# A nanobody against a Planctomycetota DUF1844 protein

The target was a DUF1844 domain-containing protein from a Planctomycetota bacterium.

Target sequence: MACILPTLLHRASKGVIMSDASSALPEANFLTFCSGLCTQALMQLGEVPFPDSGQRQENLPFARYTIDILCILREKTQGNLTQEERSYLDAAIEDLQTRMAQKQS

Starting nanobody, numbered sequentially along the chain: QVQLQESGGGLVQAGGSLKLSCTASGLRIRIYGMGWFRQIARKKREFVASIGIPGDDTNYLDSVKGRFIISRDDAKNTLYLQMNSLKPEDTAVYYCAAGPGYEARTDPEEYDYWGQGTQVTVSS

Predicted complex (target, then binder):
Amino acid sequence: MACILPTLLHRASKGVIMSDASSALPEANFLTFCSGLCTQALMQLGEVPFPDSGQRQENLPFARYTIDILCILREKTQGNLTQEERSYLDAAIEDLQTRMAQKQS
Amino acid sequence: QVQLQESGGGLVQAGGSLKLSCTASGLRIRIYGMGWFRQIARKKREFVASIGIPGDDTNYLDSVKGRFIISRDDAKNTLYLQMNSLKPEDTAVYYCAAGPGYEARTDPEEYDYWGQGTQVTVSS
Repeated sequence: MACILPTLLHRASKGVIMSDASSALPEANFLTFCSGLCTQALMQLGEVPFPDSGQRQENLPFARYTIDILCILREKTQGNLTQEERSYLDAAIEDLQTRMAQKQS
Repeated sequence: QVQLQESGGGLVQAGGSLKLSCTASGLRIRIYGMGWFRQIARKKREFVASIGIPGDDTNYLDSVKGRFIISRDDAKNTLYLQMNSLKPEDTAVYYCAAGPGYEARTDPEEYDYWGQGTQVTVSS
């Protein structure tokens, strides 16, 4: 699980929000959580650089694992999402699965 | 095969208006923060406007605030920039950009996908 160790180095963006005090912090919500997983999957697909190294590196088994987690979240939350949350999660899974398929061809 | 394609640029007189469009293929903008940047030759790209995933999370360069309006149509997979009250200093190549995350970002290094750019020229 490469995302856990780089996540500790991800502190800078979150810490700056607390010290800035420019606006209220966004509420912790399901969409922000899922967006974090999408970003992680894109990093693991080599589409987005890792924040600690600034490097793009592909790791397809980890990307598949992260995409599978999003699919599990969709299943476990079935019937309990707002329309916006369902729309986001469906779009995220579709986008990431398409990219995964292109990487494996 | 992600492609961002800008359109709507051109020549316009000062005080006029243009609407830029950016249509994406190979990604669903619904899950990306989007932005517009501009560049005059051999200068670094300047932030213009950005929009987050709820479409009311926006940021603007101070000099365009009140004149430019960024918007997104996720169903059409298209980002827009309505540019009003154009001035000669708005002359530049305008780029569409997409990056993961929920927030409207202003740093070009936060964006991973870029269009080819469209020229906007504002005559005095």

All structures and binding changes reported here were predicted by computation, and none was measured.

## CDR1 and position 100 of CDR3

The R30S mutant scored below the starting design. In the nanobody's CDR1, R30 had hydrogen-bonded to the target's S87 and E84 backbone while lying against Y88 and A91. Serine only grazed the last two, and the nanobody's R28 lost its backbone hydrogen bond to target D95. Serine was probably too short to span this stretch of helix.

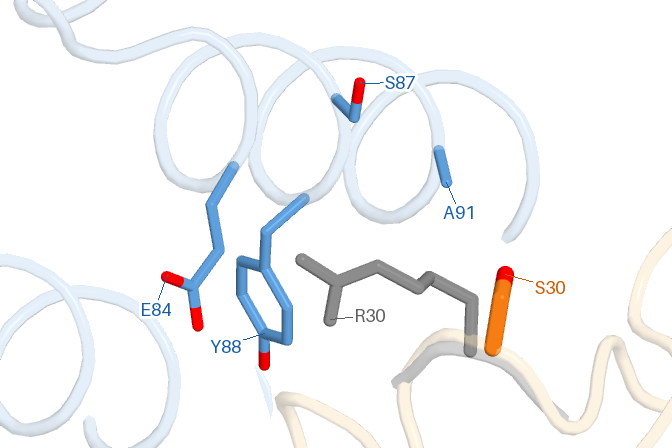
R30S beside target E84, S87, Y88 and A91, with the old side chain in gray, the new one in orange and target residues in blue. Dashes in these pictures mark polar contacts in a single prediction; the text counts only contacts that most of the models share.

G26H, also in CDR1, scored level with the starting design and was not kept. Glycine had brushed the target's D95 and R99, and histidine added only a faint contact with Q102.

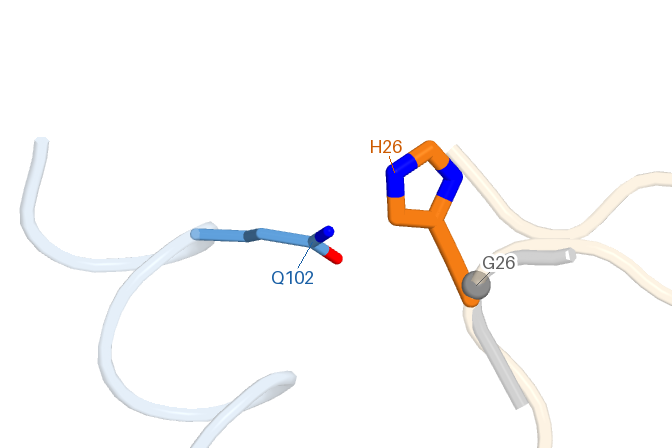
G26H beside target Q102.

P100Y was predicted to impair binding severely. The CDR3 proline had rested against the target's T39, L42 and V48, whereas the tyrosine mutant could not be placed reliably on the target. A large aromatic ring may not fit here, and losing proline may also have loosened the loop.

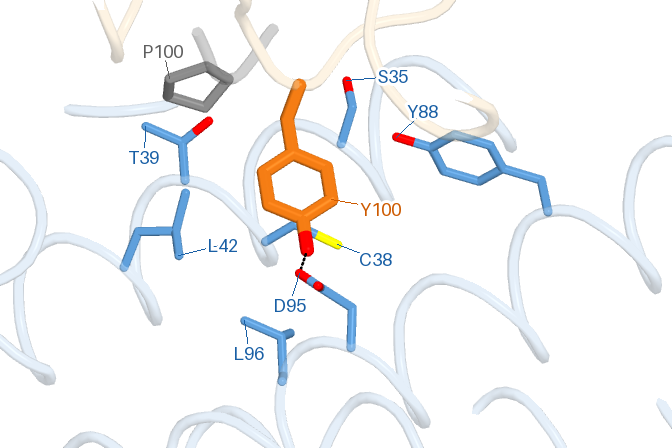
P100Y with target S35, C38, T39, L42, Y88, D95 and L96.

## CDR1 along the target's helical residues 84–99

R28V scored far above the starting design and became the current lead. Arginine had formed a salt bridge with the target's E94 and a backbone hydrogen bond to D95. Valine gave up the salt bridge, kept the backbone bond and packed against A91, E94 and D95, while the nanobody's Y32 gained packing on D95. Even beside acidic residues, a compact nonpolar group seemed worth more than a charge pair, perhaps because a long, flexible side chain pays to shed water and hold still.

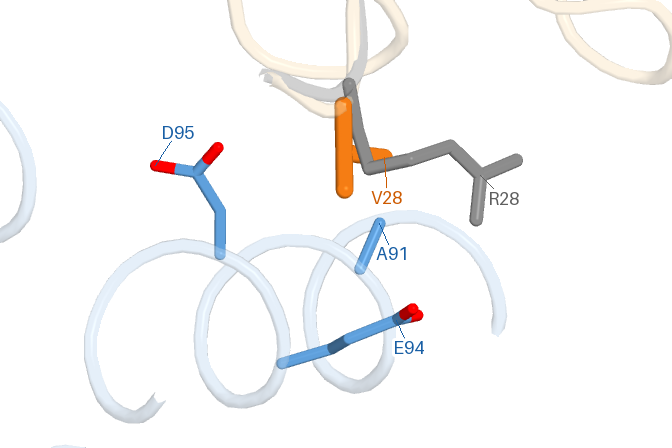
R28V with target A91, E94 and D95.

R30I was predicted to bind much worse than the current lead. The arginine had bonded to the target's E84 backbone and leaned on Y88 and A91, but with isoleucine no dependable binding arrangement emerged. Isoleucine has no side-chain hydrogen-bond donor, which may explain why a branched nonpolar group did not suit position 30 as it had position 28.

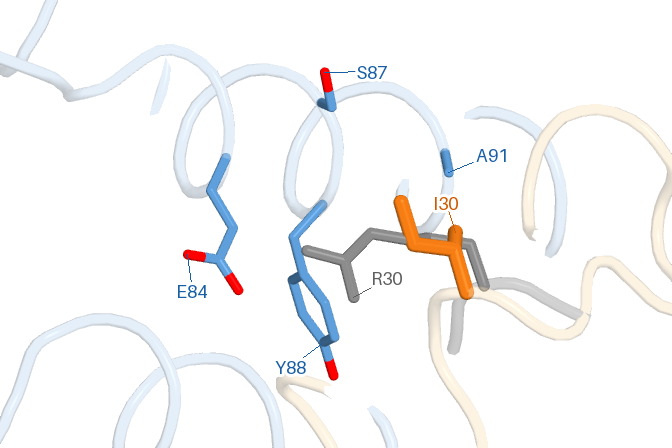
R30I with target E84, S87, Y88 and A91.

The conservative change R30K also scored below the current lead. Lysine lay against the target's S87, Y88 and A91 but missed the bond to the E84 backbone, and the nanobody's V28 lost contact with A91. Positive charge and length were apparently not enough without arginine's broad guanidinium group and its several donors.

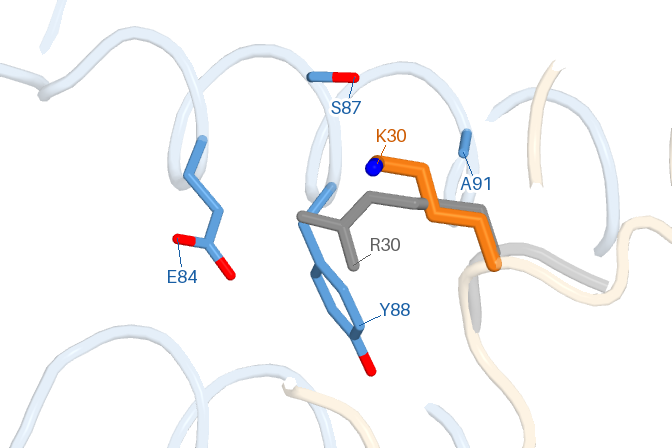
R30K with target E84, S87, Y88 and A91.

With Y32D, predicted binding fell sharply. The nanobody's tyrosine had packed against target L42 and D95 and hydrogen-bonded to D95 and R99, linking two separate segments of the target. The mutant's position on the target was uncertain. Aspartate removed the ring and would have brought a negative charge toward D95, and either could have been costly.

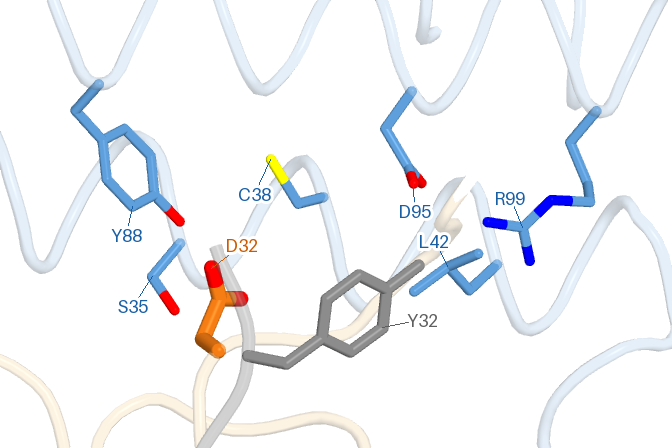
Y32D, laid onto the preceding lead's pose, with target S35, C38, L42, Y88, D95 and R99.

## CDR3 and position 28 of CDR1

Y102H scored far below the current lead. The CDR3 tyrosine had packed against the target's T32 and S35, with a backbone hydrogen bond to S35. Histidine instead touched L31 and T32 and bonded to T32. Salt bridges appeared from nanobody R30 to target E84 and from nanobody E110 to target R11, but V28 lost its packing on target A91 and E94, and D112 lost its salt bridge to target R56. The more polar ring seemed to shift the interface in a way the new charge pairs could not offset.

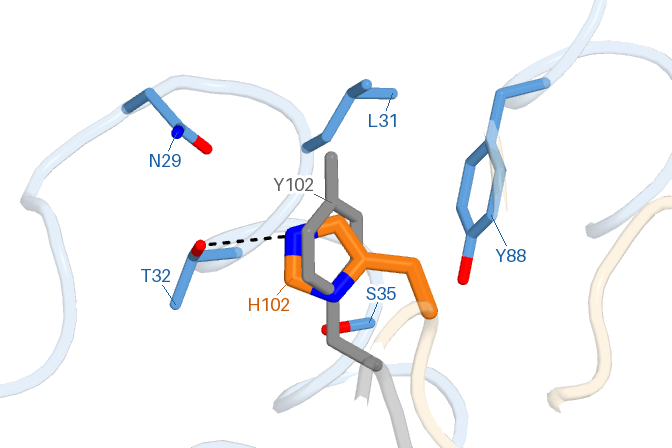
Y102H with target N29, L31, T32, S35 and Y88.

V28K was predicted to impair binding greatly. Lysine retained valine's contacts with the target's A91, E94 and D95 and added a salt bridge to E94. However, the nanobody's Y32 lost both its hydrogen bond and its packing with D95, and the bridge from nanobody D112 to target R56 disappeared. The longer side chain may have disturbed how the neighboring residues were seated.

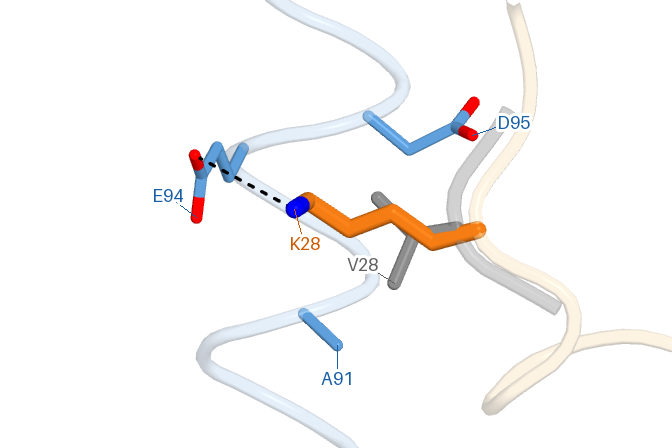
V28K with target A91, E94 and D95.

D112H was predicted to improve binding and was carried forward as the current lead. The CDR3 aspartate had touched V48 in a target loop and paired with R56. Histidine lost that salt bridge but covered both V48 and P49. The gain could have come from the added packing or from removing a negative charge near the target's E47.

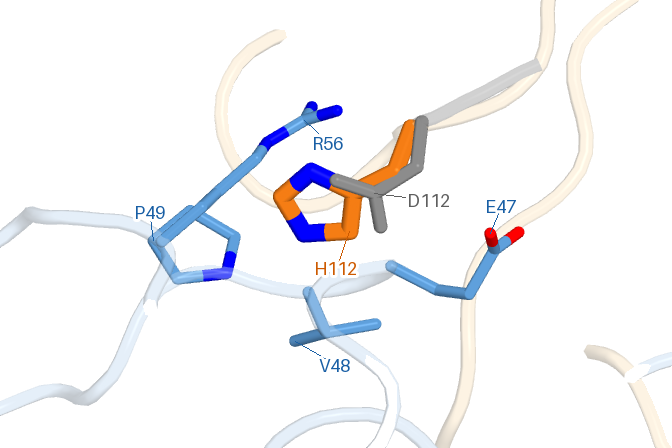
D112H with target E47, V48, P49 and R56.

T106V left predicted binding essentially unchanged and was not adopted. Neither side chain at this CDR3 position made a consistent contact with the target. The nanobody's Y102 picked up packing against target Y88, with no evident benefit.

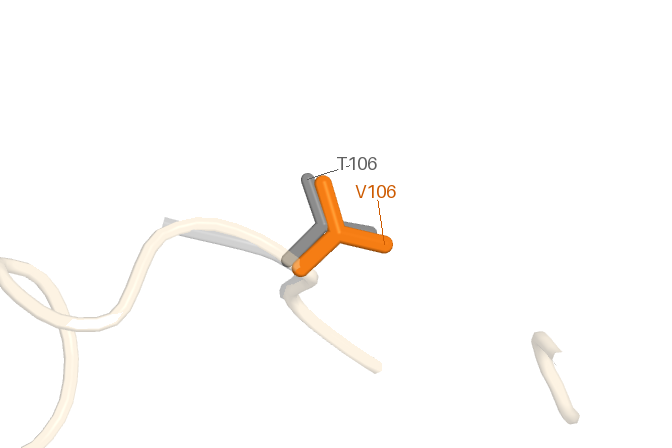
T106V, with no target residue near enough to be drawn.

The V28T mutant scored below the current lead. Valine had packed against the target's A91, E94 and D95 and made the backbone bond to D95, while threonine merely skimmed A91 and D95. The two side chains are nearly the same shape, with a hydroxyl replacing a methyl, so nonpolar character appeared to matter here as well as size.

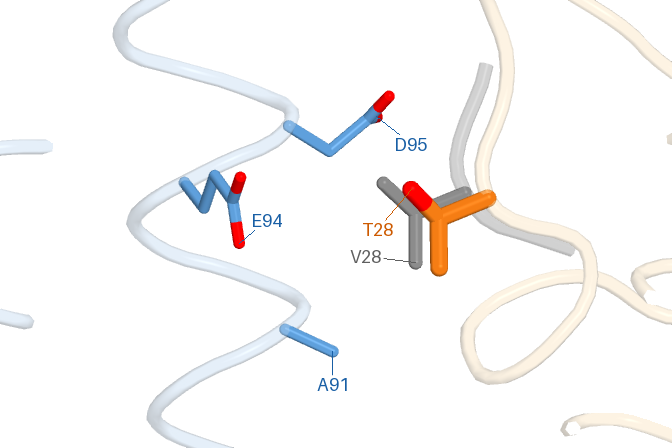
V28T with target A91, E94 and D95.

G101Q made no appreciable difference to predicted binding, and glycine stayed. That CDR3 glycine had lightly touched the target's S35 and T39, and glutamine found no lasting partner. The nanobody's Y32 also lost its hydrogen bond to target R99, suggesting that this single bond was dispensable.

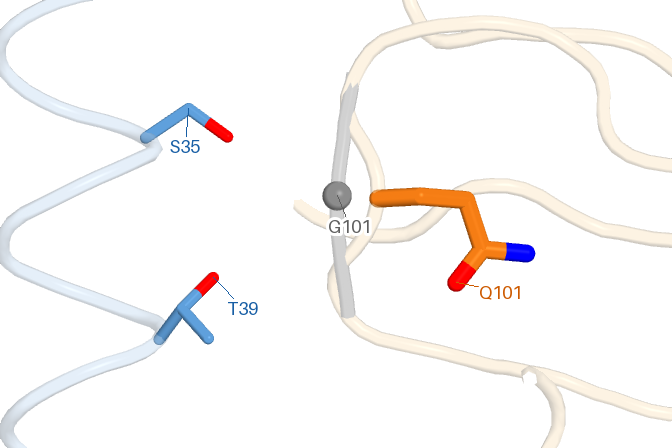
G101Q with target S35 and T39.

H112N scored about the same as the current lead, which kept its histidine. Asparagine held the contact with the target's V48 but not the one with P49. Since both residues did comparably well, the earlier gain at position 112 probably owed more to removing aspartate's charge than to covering P49.

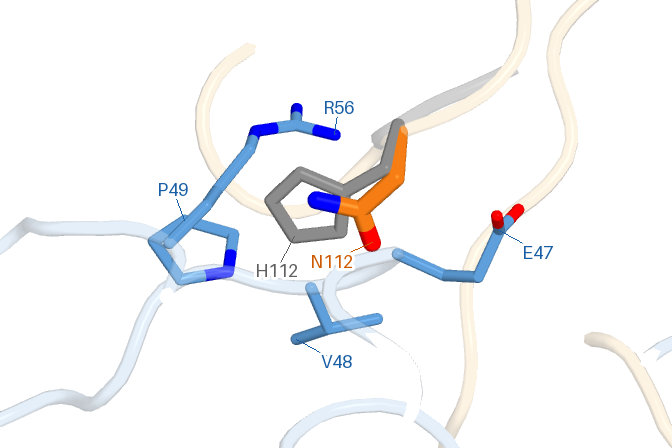
H112N with target E47, V48, P49 and R56.

## CDR1 and CDR3 around target R99 and Y88

G26H, now made on a design carrying V28 and H112, scored above the current lead and replaced it. Position 26 made a backbone hydrogen bond to the target's R99 with either glycine or histidine, so the contacts did not explain the gain. The same change had been neutral in the starting design, so its value may have depended on the changes made since.

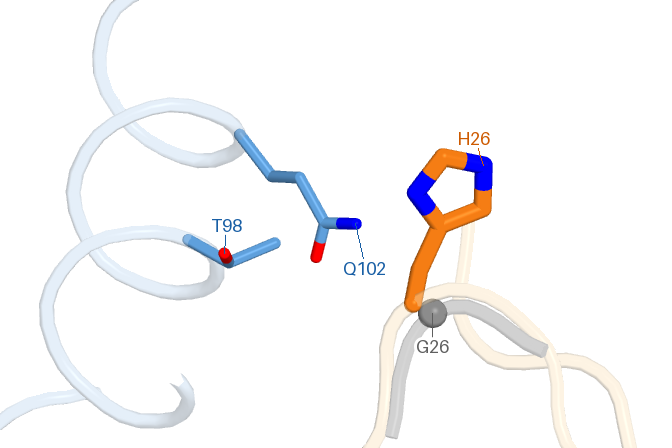
G26H with target T98 and Q102.

The reversion V28R was predicted to bind far worse than the current lead. Arginine kept the backbone bond to the target's D95 but lost valine's packing against A91, E94 and D95, and the original salt bridge to E94 did not return. Valine had now scored above arginine in two different backgrounds.

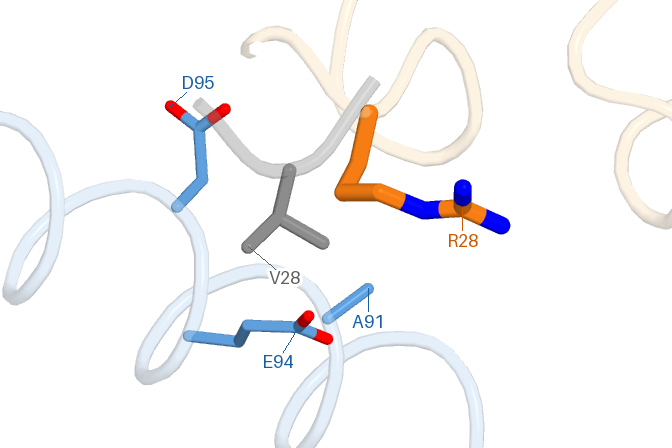
V28R with target A91, E94 and D95.

Y113L brought a large drop in predicted binding. The CDR3 tyrosine had packed against the target's E47 and hydrogen-bonded to both E47 and R99, tying a loop to a helix. The leucine mutant gave no trustworthy model of the complex. Leucine lacks both the reach and the hydroxyl of tyrosine, and probably could not serve these two charged partners.

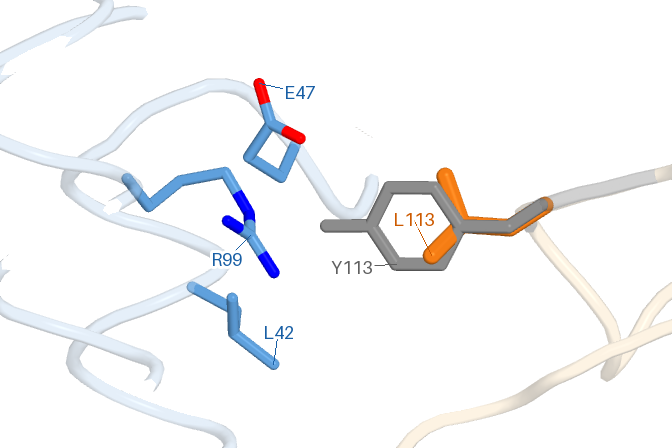
Y113L, laid onto the preceding lead's pose, with target L42, E47 and R99.

Y102L was predicted to bind better and became the current lead. Leucine preserved tyrosine's packing against the target's L31, T32 and S35 and added Y88, although I53 in the nanobody's CDR2 lost its own contact with Y88. Taken with the poor result for histidine, this suggested that the site valued a well-fitting nonpolar group over a ring or a polar atom.

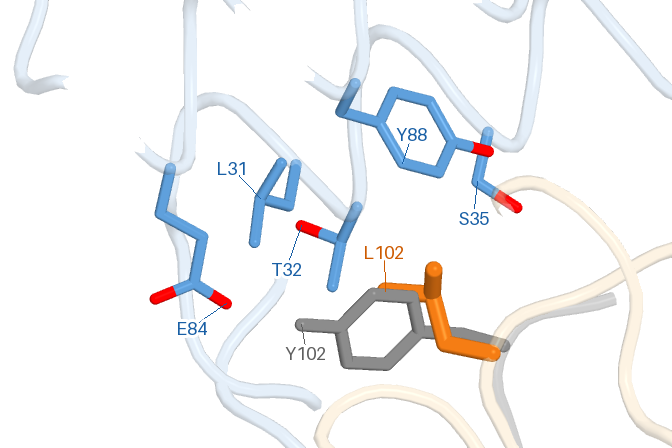
Y102L with target L31, T32, S35, E84 and Y88.

R30I, made on this lead, again scored far below its parent. This time the mutant could be placed, with isoleucine against the target's S87 and A91. Arginine's hydrogen bonds to S87 and the E84 backbone were gone, as was its packing on Y88, and the nanobody's framework residue V2 lost contact with target R99. Nonpolar contact alone seemed a poor substitute for arginine's mix of packing and hydrogen bonding.

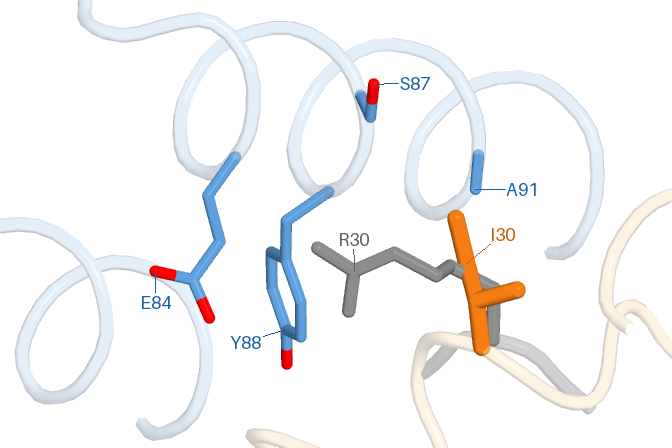
R30I with target E84, S87, Y88 and A91.

## The interface as a whole

The best design carried G26H/R28V/Y102L/D112H. It scored far above the starting nanobody, and its interface was predicted with confidence.

Final sequence: QVQLQESGGGLVQAGGSLKLSCTASHLVIRIYGMGWFRQIARKKREFVASIGIPGDDTNYLDSVKGRFIISRDDAKNTLYLQMNSLKPEDTAVYYCAAGPGLEARTDPEEYHYWGQGTQVTVSS

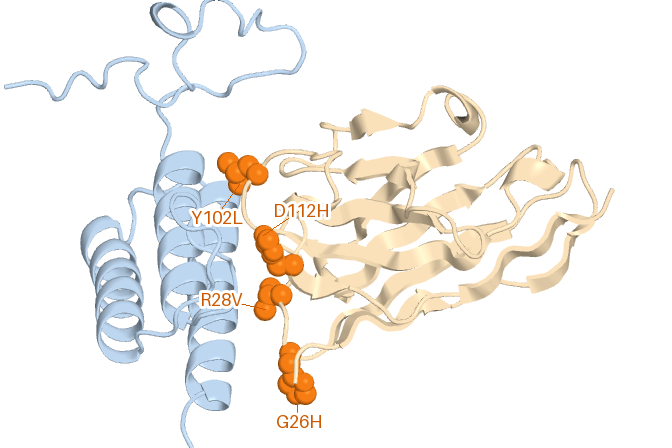
The final complex, with the target in pale blue, the nanobody in pale orange and the side chains that differ from the start as orange spheres.

Along the target's helical stretch from E84 to R99, the predictions favored a CDR1 with distinct chemistry at each position. Nanobody position 28 did best with a compact, nonpolar valine against A91, E94 and D95. Position 30 favored arginine, which could lie across Y88 and A91 while bonding to S87 and the E84 backbone. Y32 linked L42 to D95 and R99, and I31 packed against Y88, A91, A92 and D95, though it was never varied. Histidine at 26 helped only in the later background.

In CDR3, the predictions favored proline at 100 against target T39 and V48, leucine at 102 among L31, T32, S35 and Y88, histidine or asparagine at 112 beside V48, and tyrosine at 113 between E47 and R99. The single changes tried at 101 and 106 mattered little.

They argued against polar or long basic side chains at nanobody position 28, serine, lysine or isoleucine at 30, aspartate at 32 or 112, tyrosine at 100, histidine at 102 and leucine at 113. Salt bridges were a poor guide on this charged surface: two favorable changes each gave one up, while close packing and the hydrogen-bonding residues R30, Y32 and Y113 appeared to carry the predicted binding.